TilS substrate-binding domain: a nanobody interface, edit by edit

A nanobody that settles on this site has to satisfy two kinds of chemistry at once. One part of the surface is greasy, built from a tryptophan and several aliphatic side chains, and it rewards snug, uncharged partners. Right beside it stand several arginines, which repel positive charge and leave a buried neighbor with charge to answer. Between them runs a strand whose backbone can hydrogen-bond with a binder loop. The target is the substrate-binding domain of TilS from a member of the Intrasporangiaceae; TilS is the bacterial enzyme that makes lysidine in a transfer RNA.

All structures here, and all effects on binding, were computed by a prediction model; none was measured in a laboratory.

Target sequence: APAVRGRVWRRLLVAGGAPAGQLSARHTDACDRLVTDWHGQGPVHVPGPCLVRRREGRVHIEPHPRVE

Starting nanobody: QVQLVESGGGLVQTGDSLRLSCAASGRTFGIVTMGWFRQAPGKERELVAAISWSDGTTYYADFAKGRFTISRDNAKNMLYLRMSSLKPEDTAVYYCAAGTVIDPKNIANKDTYWGQGTQVTVSS

Predicted complex (target, then binder):
């Protein structure tokens, strides 16, 4: 169910380093679409030190690349 | 960079139990899965067990089911493997692994972090 998947995503993002108080449904919904509505989209930016990306059929929680 | 240090290996007898520990330190951003692999001489490294760091969901290789238990202590950044009913075929170097892939069964890939390994030898 969408609400259950949203809570799973929240726990995953926090485990990866995201500040719990800054996460919203916008973030978890975007992550969920990497699985449920894949179109080859780029990484999902979430609060904290990581982004979420689908590569080679697998979803990763990756540290931010440097941006200058 | 995350650093993984295994401990608890040793020489034991068939039927014995042993608990392996893995301490994770350093930068752990993105680490959402951890697991144990093993490699016997002349064989390929194989997954033993893996666990989700978010909710504790586990995955076990068939040979480990019923005999091995993976567990974690998130507060201490520790991963454990309790091995019971050990057999000579369990003799291997056991490696702690950490990954960014959210599905524990897919933890091994080119971005996986590995420890140095701890030897487990089971005599007949």
């Amino acid at each position: 169910a969408p609400a259950v998947r949203g809570r799973v995503w929240r726990r995953l993002l926090v485990a990866g380093g995201a500040p719990a108080g800054q996460l919203s449904a916008r973030h978890t919904d975007a992550c969920d679409r990497l699985v449920t509505d894949w179109h080859g989209q780029g990484p999902v930016h979430v609060p904290g030190p990581c982004l979420v990306r689908r590569r080679e059929g697998r979803v990763h929680i990756e540290p931010h690349p440097r941006v200058e | 960079q995350v650093q993984l240090v295994e401990s608890g290996g040793g020489l034991v007898q068939t039927g014995d139990s042993l608990r392996l520990s893995c301490a994770a330190s350093g930068r752990t951003f993105g680490i959402v899965t951890m697991g144990w692999f093993r490699q016997a001489p002349g064989k390929e490294r194989e997954l033993v067990a893996a666990i989700s760091w978010s909710d504790g969901t586990t995955y076990y290789a068939d040979f480990a089911k019923g005999r091995f238990t993976i567990s974690r202590d998130n507060a201490k950044n520790m991963l454990y493997l309790r091995m019971s009913s050990l057999k000579p075929e369990d003799t291997a170097v056991y490696y702690c692994a950490a990954g960014t892939v959210i599905d524990p069964k897919n933890i091994a890939n080119k971005d996986t972090y590995w420890g140095q390994g701890t030897q487990v030898t089971v005599s007949s």

Residues are numbered sequentially along each chain, not by an antibody scheme. In the starting model, the nanobody's third loop (CDR3) did most of the work. Its Ile102 sat among the target's Trp9, Leu12, Val59 and Ile61 and paired backbone to backbone with Val59. Its Thr100 hydrogen-bonded to His60 and paired with the backbone of Ile61. Val101 and Asn106 lay against Arg58, and Asp111 formed a salt bridge with Arg55. From the first loop (CDR1), Phe29 touched Pro49 and Val32 touched Ala15 and Ile61. From the second (CDR2), Ser54 rested on Arg11 and Leu12. Each step below made its edit on the parent, the best design so far.

Step 1. The edit was Ile31Arg/Val32Leu, in CDR1, and the result was predicted to bind more weakly. The parent stayed. Ile31 had made only slight contact with the target's Ala15, while Val32 packed against Ala15 and Ile61. With the edit, the model no longer placed the nanobody with confidence. A likely reason is that arginine brought charge to a greasy spot, though the step did not separate it from the leucine.

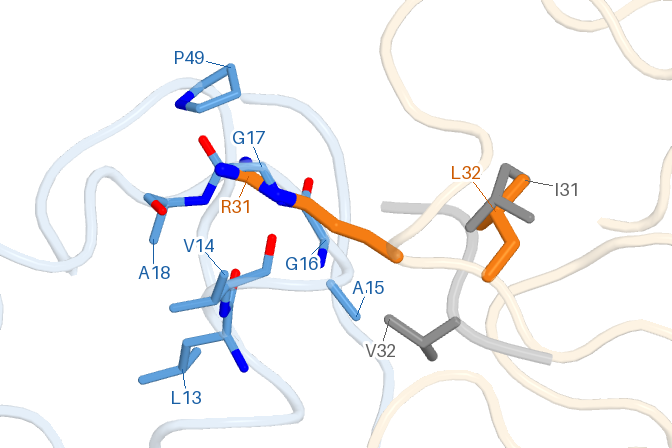
Ile31Arg/Val32Leu laid onto the parent's pose, near the target's Ala15, Gly16 and Pro49, with old side chains in gray, new ones in orange and target residues in blue. Each close-up shows one of several predicted models, with close polar atoms joined by dashes; the text counts only contacts that most of the models share.

Step 2. Val32Pro/Asp55Glu, one edit in CDR1 and one in CDR2, was predicted to improve binding, and it became the parent. Pro32 kept the contact with the target's Ile61 but gave up Ala15, and Glu55 had no steady partner. The larger changes were nearby: the side chain of Trp53 now hydrogen-bonded to the backbone of Leu12 and packed on Ala15, and Phe29 reached Pro63. In exchange, Gly30 lost its backbone pairing with Gly16. Perhaps proline's stiffness helped to settle CDR1, but Asp55Glu was not tested apart from it.

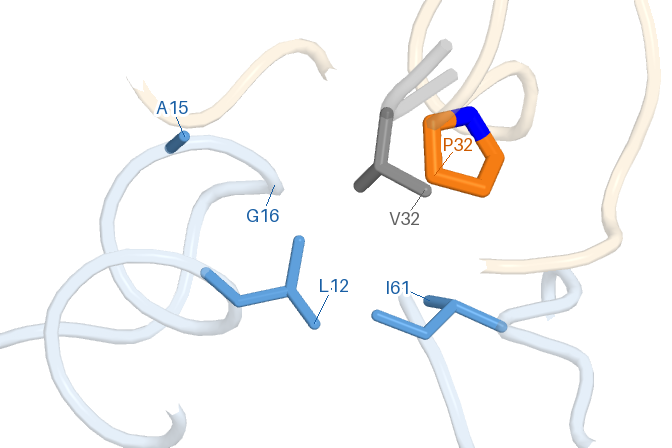
Val32Pro beside the target's Leu12, Ala15, Gly16 and Ile61.

Step 3. With Phe29Leu/Ile31Phe, both in CDR1, predicted affinity increased by a large margin, and the pair was carried forward. Leu29 still touched the target's Pro49 but no longer Pro63, and residue 31 had no steady contact either before or after. In CDR3, Val101 gained packing on Arg58 and lost a backbone hydrogen bond to His60, while the backbone of Ala108 gained one to Arg58. These modest exchanges do not account for so large a gain, and neither edit can be credited alone.

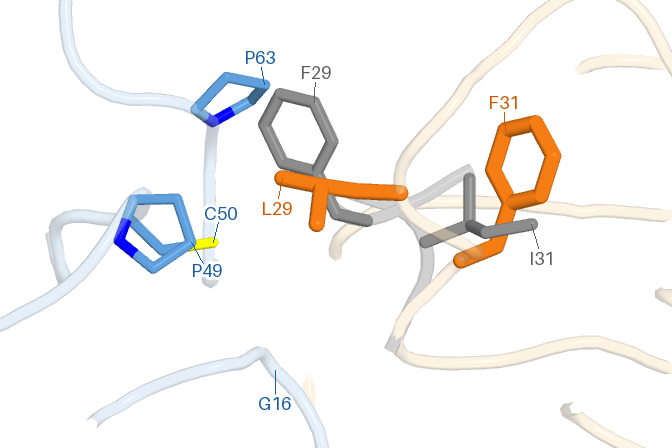
Phe29Leu/Ile31Phe near the target's Gly16, Pro49 and Pro63.

Step 4. Ser52Gly/Asn106Ser, in CDR2 and CDR3, was predicted to bind much more weakly, so the parent was kept. Ser52 had made only a glancing contact with the target's Leu12, and Gly52 made none. Ser106 still lay against Arg58 but lost the backbone hydrogen bond that Asn106 had made to it. Trp53 also lost its hydrogen bond to the backbone of Leu12 and its packing on Ile61, and Leu29 left Pro49. Glycine's flexibility next to Trp53 may have loosened that anchor, although Asn106Ser could share the blame.

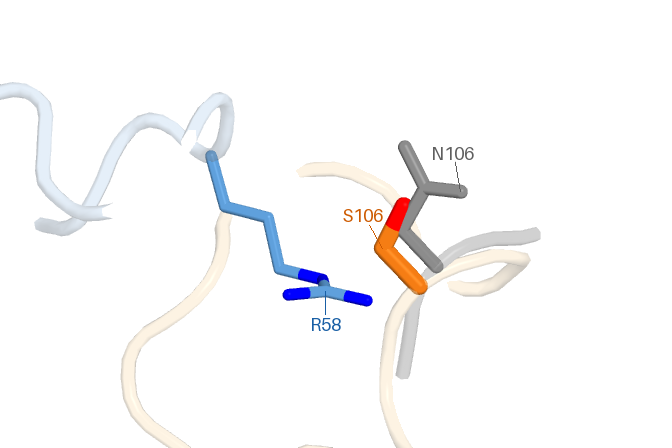
Asn106Ser facing the target's Arg58.

Step 5. The CDR3 edit Ile102Asn/Asn106Arg was predicted to impair binding severely. The parent was unchanged. Ile102 had been enclosed by the target's Trp9, Leu12, Val59, His60 and Ile61, and Asn106 had sat on Arg58. The model found no reliable placement for the edited nanobody. Asparagine is polar where the surroundings are mostly greasy, which probably counted against it; Arg106, brought up to another arginine, may have done harm too.

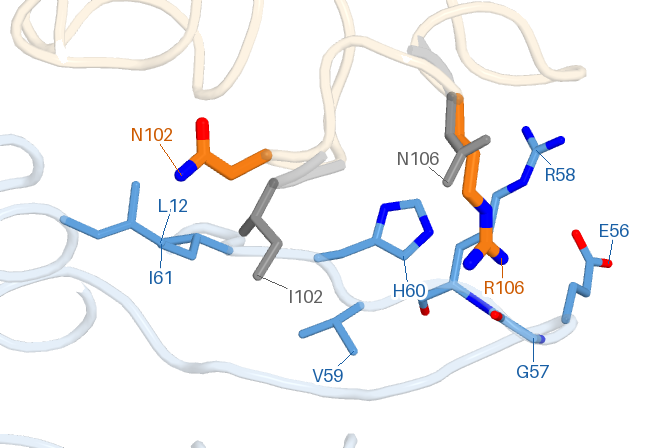
Ile102Asn/Asn106Arg laid onto the parent's pose, around the target's Arg58, Val59 and Ile61.

Step 6. Ser54Thr/Ile102Lys, in CDR2 and CDR3, came out with predicted affinity much decreased, and it was not carried forward. In the parent, Ser54 rested on the target's Leu12 and Ile102 filled the greasy pocket by Trp9 and Ile61. Confidence in the docked position was lost. Burying lysine's charge among those side chains is the likelier problem, but threonine was not tested by itself.

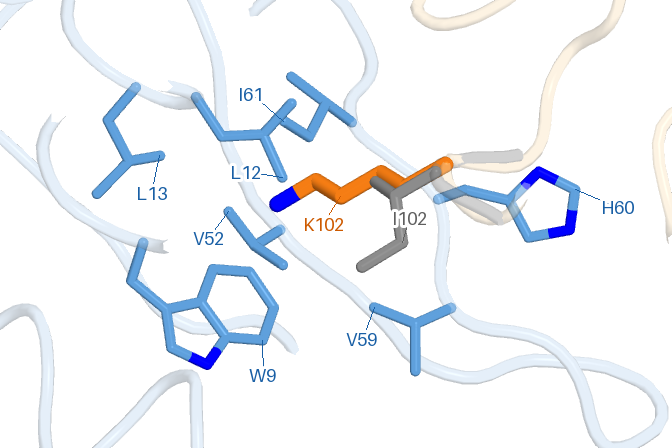
Ile102Lys laid onto the parent's pose, among the target's Trp9, Leu12, Val59 and Ile61.

Step 7. Val101Met/Ala108Gly, both in CDR3, left predicted binding about the same, and the parent was retained. Val101 had packed on the target's Arg58 and His60; Met101 instead made a backbone hydrogen bond to His60. Gly108 lost Ala108's backbone hydrogen bond to Arg58, and Asn106 lost its own, while Asp111 gained packing on His60. Gains and losses seem to have roughly cancelled, as might be expected when one uncharged, greasy side chain replaces another.

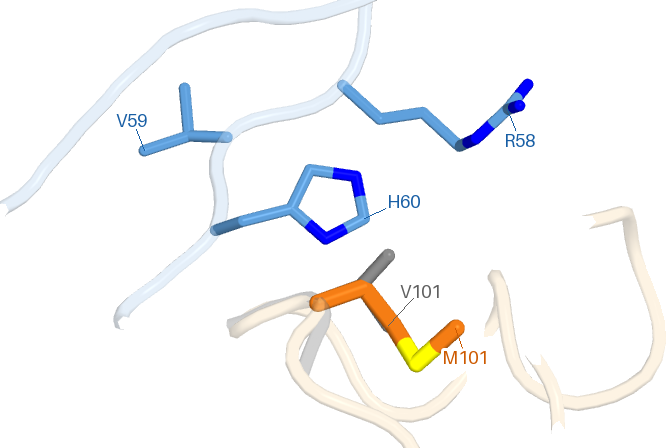
Val101Met near the target's Arg58, Val59 and His60.

Step 8. Thr100Asp/Val101Gly, neighbors in CDR3, was predicted to bind much more weakly. The parent stayed in place. Thr100 had hydrogen-bonded to the target's His60, paired with the backbone of Ile61 and packed on Glu62; Val101 had covered Arg58 and His60. None of this could be placed confidently after the edit. Aspartate would have set a negative charge near Glu62, a plausible source of repulsion, while glycine removed Val101's side chain altogether.

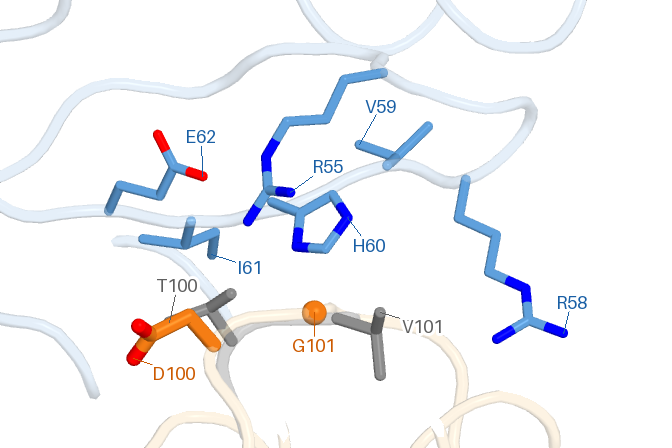
Thr100Asp/Val101Gly laid onto the parent's pose, near the target's Arg58, His60, Ile61 and Glu62.

Step 9. For Val101Ser/Asp111Lys, again in CDR3, predicted affinity decreased sharply, and the edit was dropped. Asp111 had formed a salt bridge with the target's Arg55, and Val101 had packed on Arg58 and His60. The model did not hold the edited nanobody in a dependable position. Lysine turns an attraction to Arg55 into a repulsion, which probably mattered, though the loss of valine came with it.

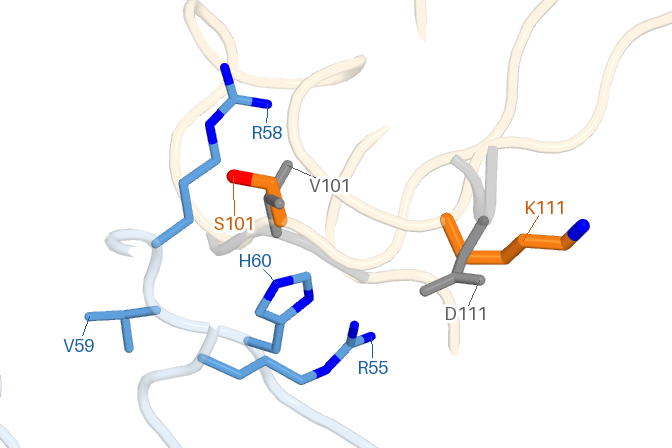
Val101Ser/Asp111Lys laid onto the parent's pose, near the target's Arg55, Arg58 and His60.

Step 10. Ser54Pro/Val101Tyr, in CDR2 and CDR3, was predicted to impair binding greatly; the parent carried on. Ser54 had touched the target's Leu12, and Val101 had touched Arg58 and His60. Neither replacement had a trustworthy placement. Tyrosine is much bulkier than valine and may not have fitted, but proline at 54 could equally have upset its loop.

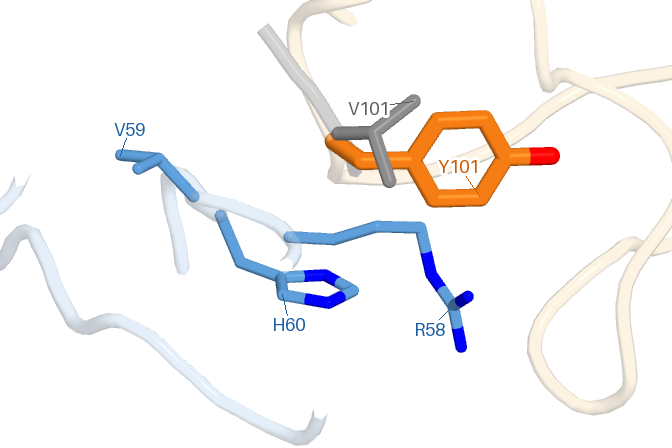
Val101Tyr near the target's Arg58, Val59 and His60.

Step 11. Pro32Arg/Ser54Thr, in CDR1 and CDR2, was predicted to bind far more weakly, leaving the parent as it was. Pro32 had packed on the target's Ile61 and Ser54 on Leu12, and the model could not place the edited pair with any certainty. Arginine's charge suits neither greasy neighbor, the simplest explanation on offer. Thr54 had now appeared in two failed pairs, without being isolated in either.

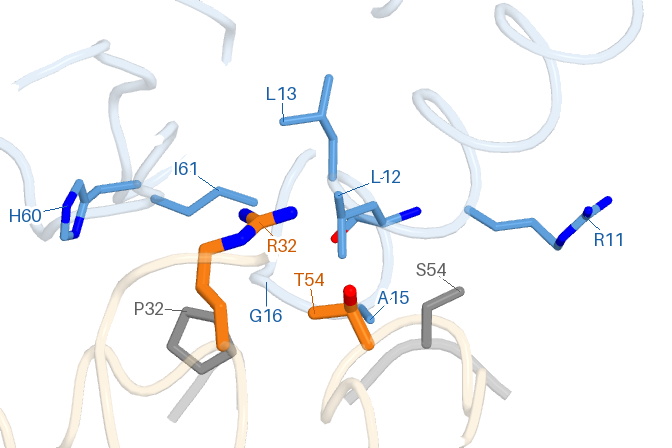
Pro32Arg/Ser54Thr laid onto the parent's pose, near the target's Leu12, Ala15, Gly16 and Ile61.

Step 12. Thr100Arg/Val101Ser, in CDR3, brought a large drop in predicted affinity. It was set aside. The parent's Thr100 had held the target's His60 and Ile61 and packed on Glu62, with Val101 over Arg58 and His60. After the edit the binding position became uncertain. Arginine is far longer than threonine and may have been too large for the space, even with Glu62 close enough to offer an opposite charge.

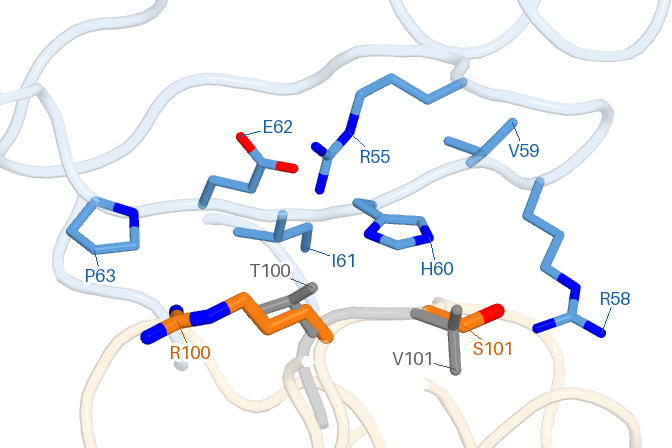
Thr100Arg/Val101Ser near the target's Arg58, His60, Ile61 and Glu62.

Step 13. Lys110Arg/Asp111Tyr, near the end of CDR3, was predicted to bind much more weakly, and the parent was kept. Lys110 had stood uncomfortably close to the target's Arg55, positive against positive, while Asp111 had paired with that same arginine. The model lost its confident placement. Tyrosine cannot supply the negative charge that aspartate gave, and Arg110 kept the positive one, so Arg55 was probably left unanswered.

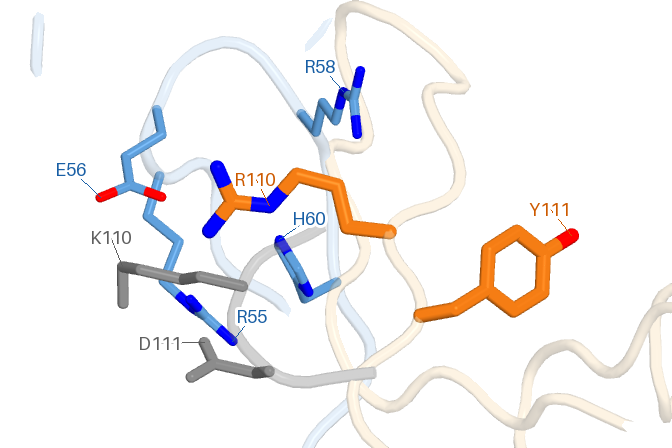
Lys110Arg/Asp111Tyr laid onto the parent's pose, near the target's Arg55, Glu56 and Arg58.

Step 14. Pro32Met/Val101Leu, in CDR1 and CDR3, was predicted to impair binding badly. The parent did not change. Pro32 had packed on the target's Ile61, and Val101 on Arg58 and His60. Both replacements are greasy, yet no secure placement emerged. The contacts do not explain this; shape may have mattered as well as greasiness.

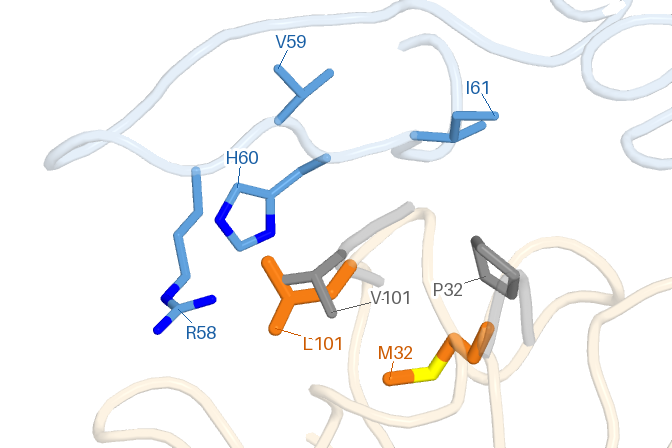
Pro32Met/Val101Leu near the target's Arg58, His60 and Ile61.

Step 15. Gly99Ser/Asn106Glu, in CDR3, was predicted to bind more tightly, and it became the new parent. Ser99, like Gly99, had no steady contact with the target. Glu106 still packed on Arg58, and Asn109 joined it there, although the backbone hydrogen bonds to Arg58 from residues 106 and 108 were lost. A negative charge beside Arg58 is a reasonable explanation for the gain, with Gly99Ser's share unknown.

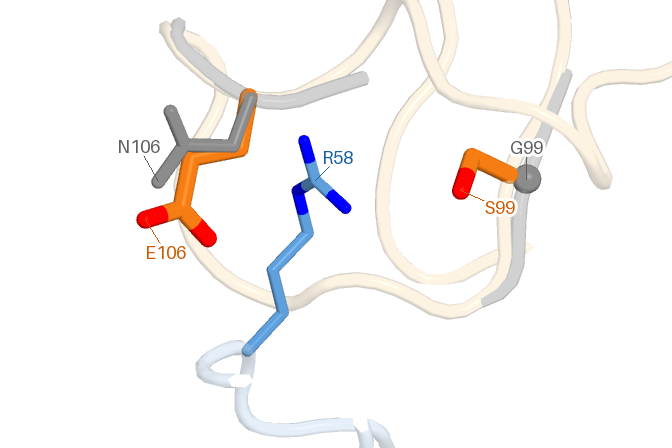
Gly99Ser/Asn106Glu, with residue 106 facing the target's Arg58.

Step 16. Ile102Pro/Glu106Arg, in CDR3, was predicted to bind much more weakly, and the parent remained. Ile102 had packed on the target's Trp9, Val59 and Ile61 and paired with the backbone of Val59, while Glu106 had lain on Arg58. The edited complex had no placement to rely on. Arg106 would set like charge against Arg58, a probable cost, but proline at 102 was changed at the same time.

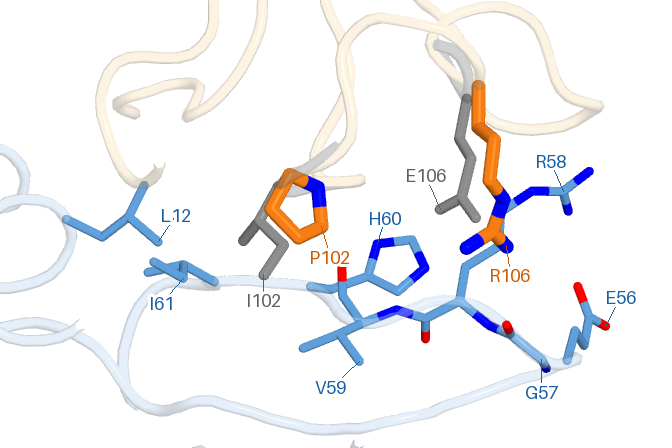
Ile102Pro/Glu106Arg laid onto the parent's pose, near the target's Arg58, Val59 and Ile61.

Step 17. Val101Arg/Ile102Glu, side by side in CDR3, caused a steep fall in predicted affinity and was not adopted. Val101 had covered the target's Arg58 and His60, and Ile102 had sat against Trp9, Val59 and Ile61. Once more the modelled position was not dependable. Both edits put charge where it was poorly matched: arginine near Arg58, glutamate among greasy side chains.

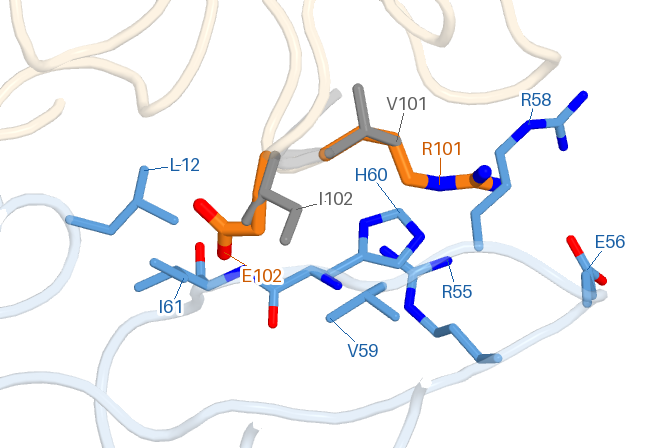
Val101Arg/Ile102Glu laid onto the parent's pose, near the target's Arg58, Val59, His60 and Ile61.

Step 18. Arg27Tyr/Pro32Gln, both in CDR1, was predicted to bind much more weakly, so the parent stood. Here the contacts could still be read. Gln32 kept touching the target's Ile61, and Glu55 even gained a salt bridge with Arg11. Trp53, however, lost its hydrogen bond to the backbone of Leu12 and its packing on Ala15 and Gly16. Losing that aromatic anchor probably outweighed the new salt bridge, though which edit dislodged it is unclear.

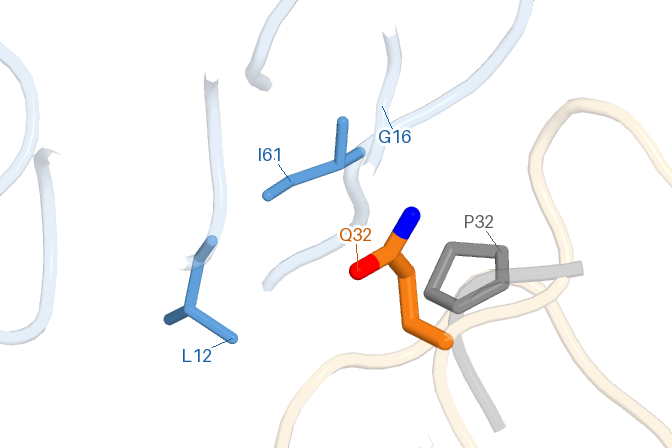
Pro32Gln near the target's Leu12, Gly16 and Ile61.

The best design was therefore the parent from step 15. It differs from the start by Phe29Leu, Ile31Phe, Val32Pro, Asp55Glu, Gly99Ser and Asn106Glu, and is predicted to bind far more tightly than the starting nanobody.

Final nanobody: QVQLVESGGGLVQTGDSLRLSCAASGRTLGFPTMGWFRQAPGKERELVAAISWSEGTTYYADFAKGRFTISRDNAKNMLYLRMSSLKPEDTAVYYCAASTVIDPKEIANKDTYWGQGTQVTVSS

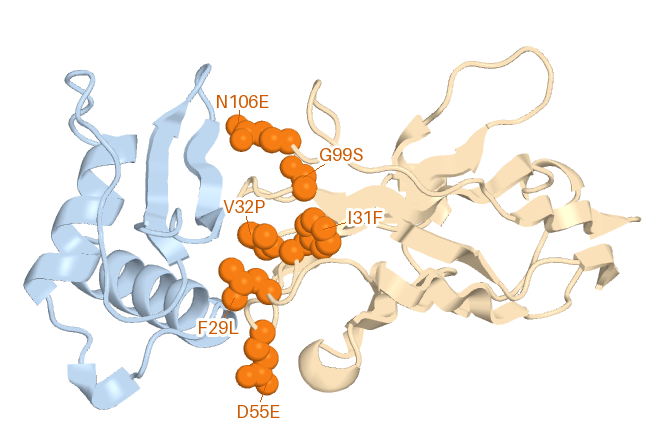
The whole final complex, with the target in pale blue, the nanobody in pale orange and the side chains that differ from the start as orange spheres.

What this target wants from a binder, as far as the predictions show, is a greasy core flanked by well-placed negative charge. Position 102 carries the core: they favor isoleucine against Trp9, Val59 and Ile61, and every pair that replaced it with asparagine, lysine, proline or glutamate fared much worse. Beside it, position 101 favors valine over Arg58 and His60. Methionine was tolerated there, while pairs containing glycine, serine, tyrosine, leucine or arginine failed. At position 100, threonine, bonded to His60 and Ile61, is the safer choice; aspartate and arginine both appeared in failed pairs.

Around the arginines, the predictions favor acids: aspartate at 111 for Arg55, and glutamate at 106 for Arg58. Arginine at 106 failed in both its pairs, and lysine or tyrosine at 111 did no better, so added positive charge here is best avoided.

On the other side, Trp53 appears to be an anchor on Leu12 and Ala15. It was never edited itself, but two much weaker designs had lost its hydrogen bond. Proline at 32 is favored against Ile61, with arginine, methionine and glutamine all in failed pairs, and serine at 54 is best left alone. Leucine at 29 with phenylalanine at 31 is favored as a pair, for reasons the contacts leave open. Since the edits came in twos, each of these single-position lessons remains provisional.